# Side-chain swaps in a nanobody against Plasmodium berghei P47

A histidine sits in a loop of the target, the 6-Cys domain of the female gametocyte surface protein P47 from Plasmodium berghei. It shares the site with a lysine, a second histidine and a strand bearing three consecutive tyrosines.

Target sequence: NIDGCDFTVPKGKGLYKNGFALSEINNDEEICTVHIGRGQNSNAAGLKCPYNLTPAHCFKHVLYEKKYKNGNNVFQTFLLDDVLRTVDIEYYYNAKLSAHIVGIPTIPEKSETVRCVCEHDGKKGIMELKISSSKN

Starting nanobody (VHH) sequence: EVQLVESGGGLVQPGGSLTLSCAASGSISSFDFVAWYRQAPGKKRELVAGIFSDGSTYYMDSVKGRFTISRDNAKNSVYLQMNSLRAEDTAVYYCAAFTYEGKIKDYWGQGTLVTVSS

A model of the two together, with the target as the first chain:
């Protein structure tokens, strides 16, 4: 019963309750948002993407917004371990299902948002994973 | 247990070149992804370049066209050729290797220091 983004099937039909088939989005991209952590349904999230996945090793690697003092923030690839500043994150990959799972047994001290992007035929599904902390 | 040992770091002037080497104690071809990371003081580790088991490569935007990753399976080694070095390339560079088989495993070298300074 984990939340997650399945980018291979119509909305409501997937391995995870969030997501959408990339072929059915109207724009070039659409965001699939999943919330985990304190106050949420679980501390785990899933992603199914048999297409081009950026970063290829999501959730071990994630896109994270690096802030610059000139205000021109960019997404760069980081280890999720380093973003959350913890070492007990669990990462799983099922190659036959093209399914990625992350588990975060220890809730981080600071809320963070990370992304992974699934792309096929010019369409992008953006998984936005919001990780809520119980402490400021 | 797999061990990764980096070498080739050092002091170099801006515009110069270095080649980093990562030697594995086991078969390098058994990994799904082998990569170079770097970490400057006070910053998070950055994925610089990586090479997948099928030979395809990844580069972070700031190093594209300047750095080249390559693999020699016979020597169980991965290399990072760094050209046109800049002060912002100064960091400890780590070799890392990953396997995907259920639970993801990662293996790390001890790091090699690259200093770009006049």

That loop histidine is H57, with residues numbered sequentially along each chain and not by an antibody scheme. All structures and binding effects here are inferred by computation, and none has been measured. Each mutant is compared with the parent, the best design so far.

## F52E

What happens when binder F52, a CDR2 residue resting against target A56 and H57, becomes glutamate?

The mutant ranks higher and becomes the parent. E52 loses A56 but stays against H57 and hydrogen-bonds to it, which suggests that a carboxylate suits this side of the histidine.

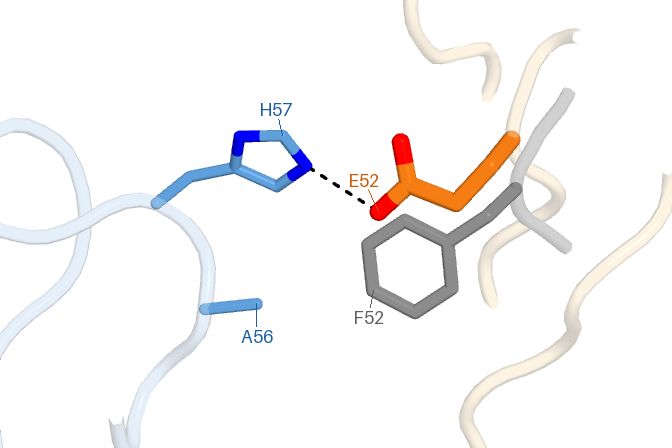
F52E beside target A56 and H57, with the old side chain gray, the new one orange and target residues blue. Only one of the repeated predictions is pictured each time, with dashes for its possible hydrogen bonds; the description keeps to bonds found in a majority of the models.

## G102S

Binder G102, in CDR3, makes a backbone-to-backbone hydrogen bond with target Y93. How does serine fare there?

The calculation strongly disfavors it, so glycine stays. The backbone bond survives, leaving no clear explanation in the local contacts. The loop may need a conformation that glycine adopts more easily.

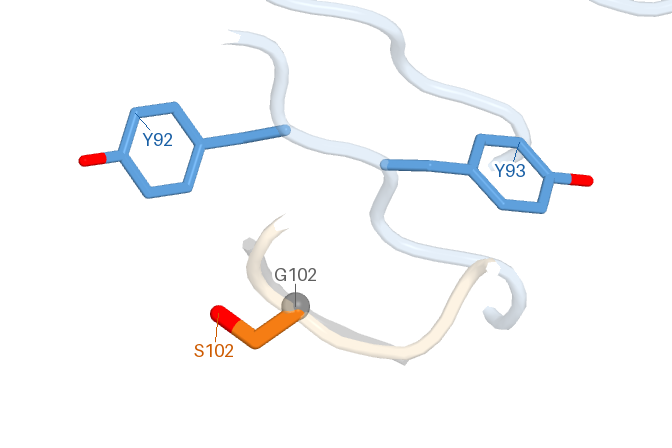
G102S beside target Y92 and Y93.

## Y100F

Binder Y100, in CDR3, lies against target H57 and hydrogen-bonds to it. What does removing its hydroxyl do?

The swap is predicted to be beneficial and is carried forward. F100 keeps the ring contact without the hydrogen bond, while neighboring E101 gains a bond to the backbone of target A95. The loop may settle better without the hydroxyl.

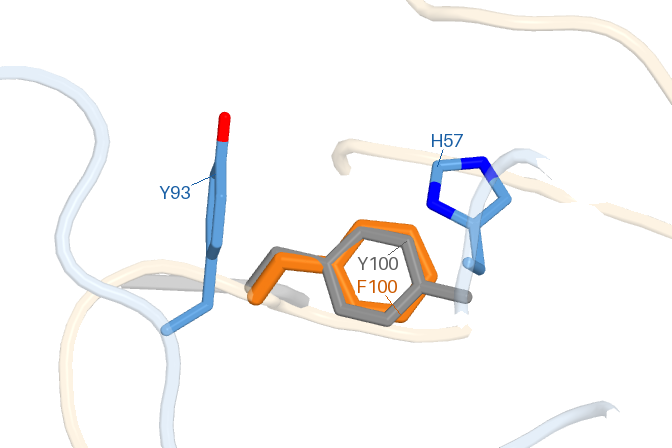
Y100F beside target H57 and Y93.

## F98Y and I104V

In CDR3, F98 leans on target K60, while I104 contacts target Y91 and bonds to its backbone. What if they become tyrosine and valine?

The calculation favors the pair, and both swaps join the parent. Y98 still meets K60, and the smaller V104 keeps the Y91 contacts while also reaching target Y92. A closer fit along the strand is plausible, but neither swap can be credited alone.

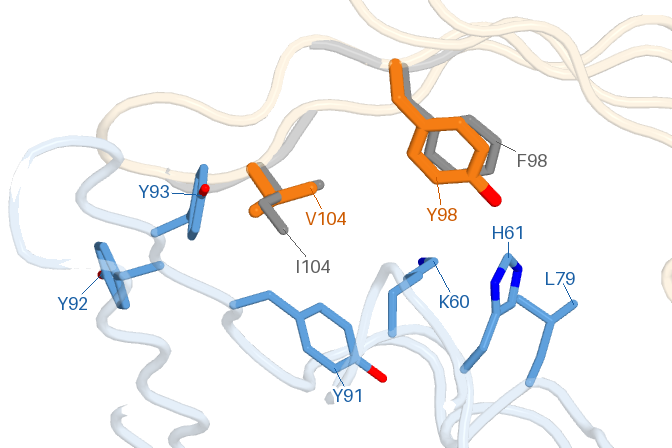
F98Y and I104V among target K60, H61, L79 and Y91 to Y93.

## F100S

The parent's F100 now touches both H57 and Y93 of the target. How does a small, polar serine compare?

It ranks lower and is dropped. S100 retains Y93 but loses H57, probably because it is too short to span the two.

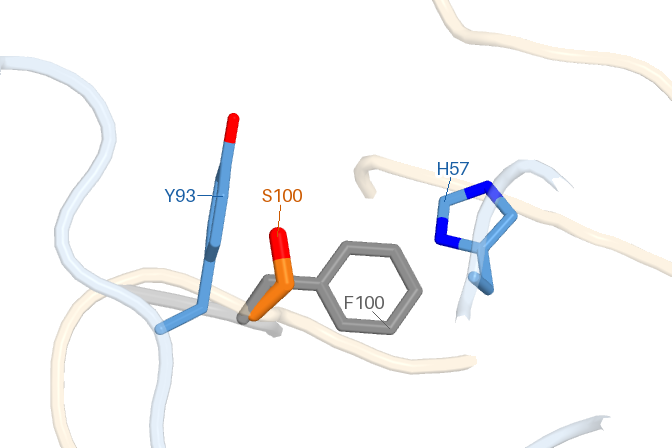
F100S beside target H57 and Y93.

## F100Q

What if the longer glutamine takes the place of binder F100 against target H57 and Y93?

This swap is predicted to be deleterious, and F100 remains. Q100 touches both residues and even hydrogen-bonds to H57. Reach alone therefore seems insufficient, and a flat, nonpolar ring may fit these two target rings better than a flexible amide.

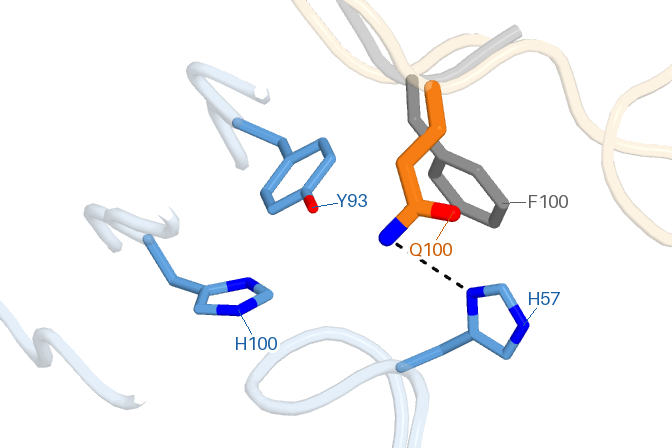
Binder swap F100Q beside the target's H57, Y93 and H100.

## Y98E

Binder Y98 rests on the positively charged target K60. What comes of putting glutamate there?

The mutant ranks far lower and is set aside. E98 only grazes K60 and forms no salt bridge. The lysine already pairs with binder D106, so a second acid may offer little in return for the lost ring.

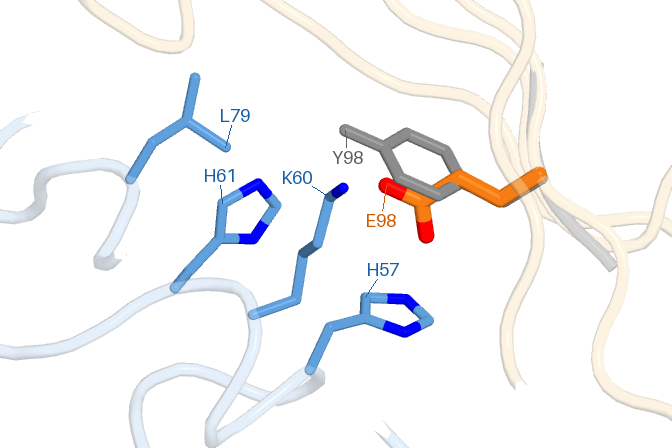
Y98E near target H57, K60, H61 and L79.

## E101N

Binder E101 hydrogen-bonds to the backbone of target A95. Does changing it to asparagine matter?

The change is predicted to be neutral, and the parent keeps E101. N101 loses the bond and merely brushes target Y93, which implies that the A95 bond contributes little.

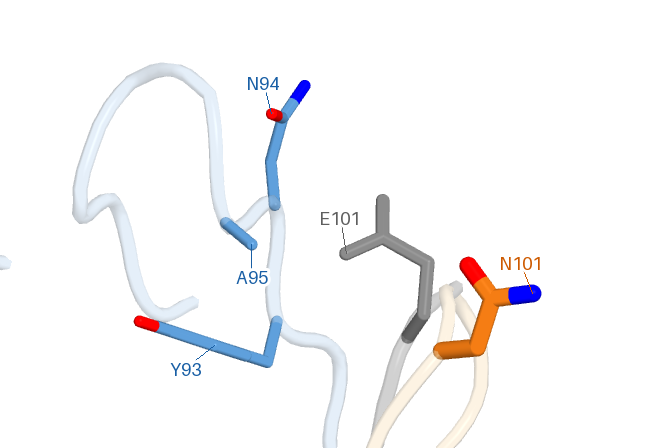
E101N beside target Y93, N94 and A95.

## Y98D and E101Y

What if binder Y98, lying on target K60, becomes aspartate while E101, bonded to target A95, becomes tyrosine?

The combination is disfavored by the calculation and is not kept. D98 still contacts K60, whereas Y101 finds no lasting partner. Losing the ring at 98 is a likely cost, given Y98E, though this mutant cannot separate the two effects.

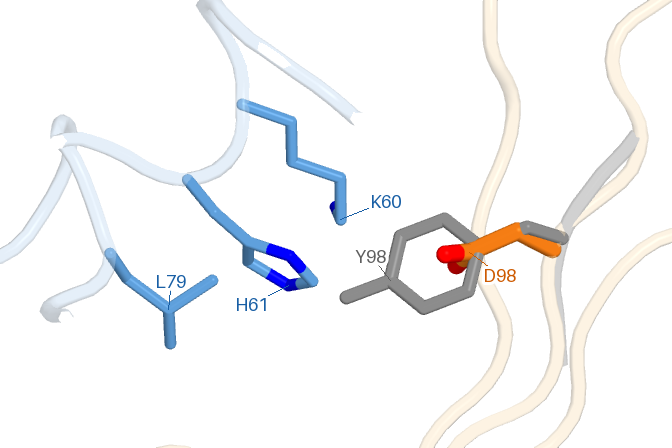
Y98D near target K60, H61 and L79.

## Y98Q

How does uncharged glutamine do in place of binder Y98 against target K60?

It ranks lower, so tyrosine stays. Q98 makes no stable contact with the target, and binder V104 loses touch with target Y92. Since a neutral replacement also falls short, the ring itself seems to matter.

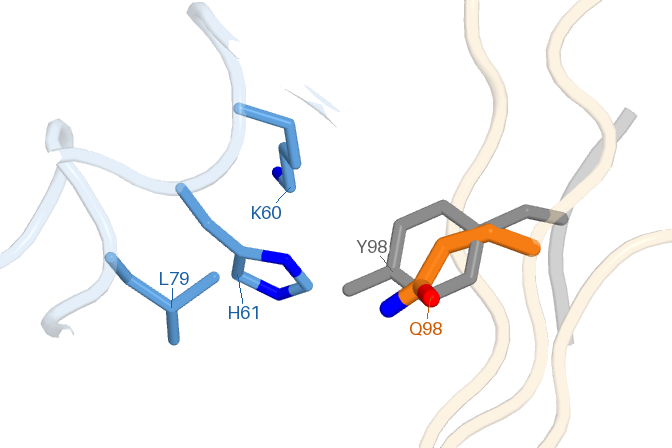
Y98Q near target K60, H61 and L79.

## Y98P and F100H

Binder Y98 meets target K60, and F100 meets target H57 and Y93. What follows when they become proline and histidine?

The pair is predicted to be strongly deleterious, and the parent stands. P98 only skims target K60 and H61. Binder H100 hydrogen-bonds to H57 and contacts both it and K60, but leaves Y93. Framework contacts shift too, so proline may be distorting CDR3 and altering the pose, although either swap could contribute.

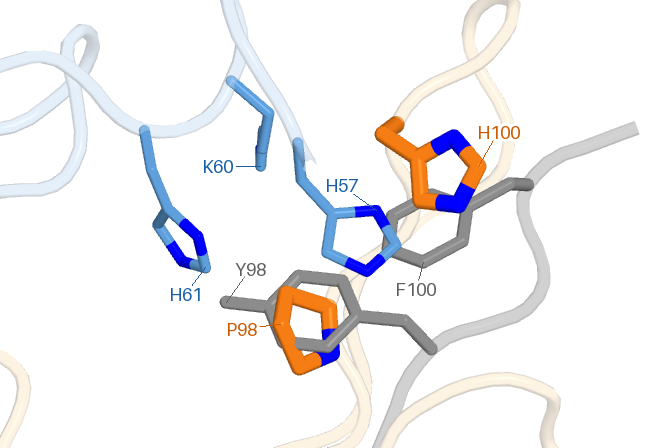
Y98P and F100H near target H57, K60 and H61, with the old binder laid onto the new pose.

## E52F and V104A

Binder E52 hydrogen-bonds to target H57, and V104 sits against target Y91 and Y92. What is the effect of restoring phenylalanine at 52 and trimming 104 to alanine?

The calculation heavily disfavors this mutant, and neither swap is retained. F52 regains target A56 but gives up the H57 bond, while A104 keeps its Y91 contacts and loses Y92. F52 has already ranked below glutamate, and reduced packing at 104 may add to the cost.

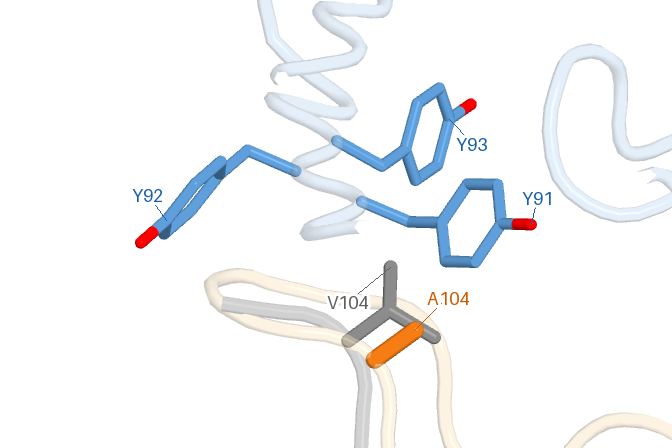
V104A beside target Y91, Y92 and Y93.

## Y58N

Binder Y58, in CDR2, has no persistent contact with the target. What does asparagine do here?

The ranking is essentially unchanged, and Y58 stays. N58 makes no lasting contact either, as expected of a position outside the interface.

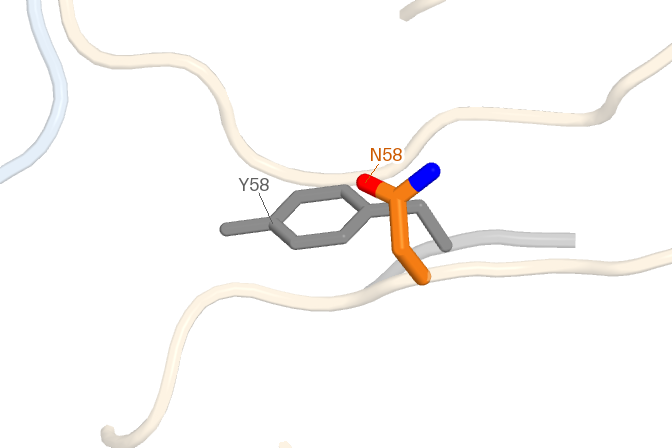
Y58N, with no target residue close enough to be drawn.

## K103L

Binder K103, in CDR3, lies along target Y92. What happens when leucine removes its charge?

The mutant ranks about level with the parent, which keeps K103. L103 also rests on Y92, so this contact probably relies on the hydrocarbon portion that both side chains offer.

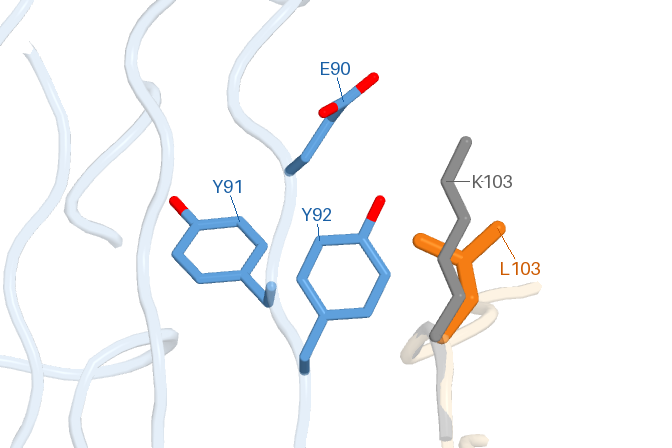
K103L beside target E90, Y91 and Y92.

## V104T

Binder V104 touches target Y91 and Y92 and pairs with the Y91 backbone. How does threonine, similar in shape but polar, compare?

The predicted effect is neutral, and valine is retained. T104 keeps the backbone pairing and adds another hydrogen bond to the Y91 backbone, but no longer touches Y92. The gain and loss may cancel.

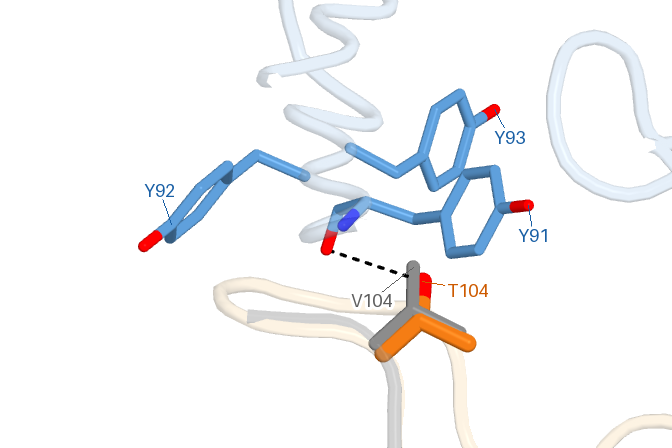
V104T beside target Y91, Y92 and Y93.

## The final design

The best design of the series carries F52E, F98Y, Y100F and I104V. It ranks far higher than the start, and its interface is predicted with confidence.

Final sequence: EVQLVESGGGLVQPGGSLTLSCAASGSISSFDFVAWYRQAPGKKRELVAGIESDGSTYYMDSVKGRFTISRDNAKNSVYLQMNSLRAEDTAVYYCAAYTFEGKVKDYWGQGTLVTVSS

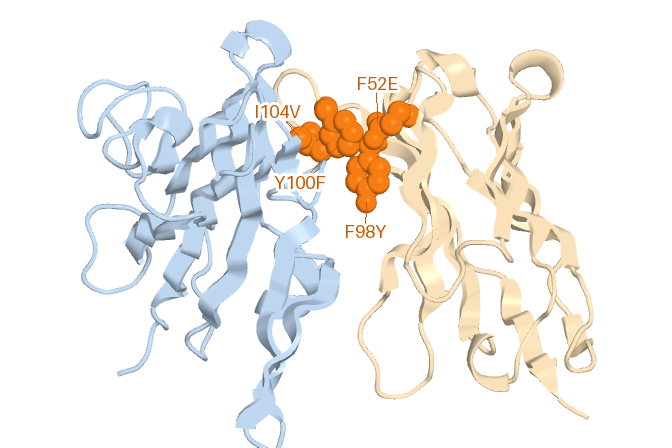
The whole final complex, with the target pale blue, the binder pale orange and side chains that differ from the start as orange spheres.

## What this target wants from a binder

Around target H57, the predictions favor glutamate at binder position 52 for a hydrogen bond and phenylalanine at 100 for packing. At target K60, they favor an aromatic ring at 98, with binder D106 supplying the salt bridge.

Along target Y91 to Y93, CDR3 pairs backbone to backbone, and the predictions favor glycine at 102 and a compact, branched valine or threonine at 104. Binder positions 58, 101 and 103 tolerate the single swaps tried.

The modelled interface also uses binder F33 against target H57, and framework residues Y37, K44, R45, L47 and W108 across target H61, F78, L79 and D82, though no mutant tests them.

The predictions argue against replacing the rings at 98 and 100 with polar side chains, or putting serine at 102. An extra hydrogen bond or a nearby opposite charge is not, in these calculations, reason enough to give up a well-placed ring.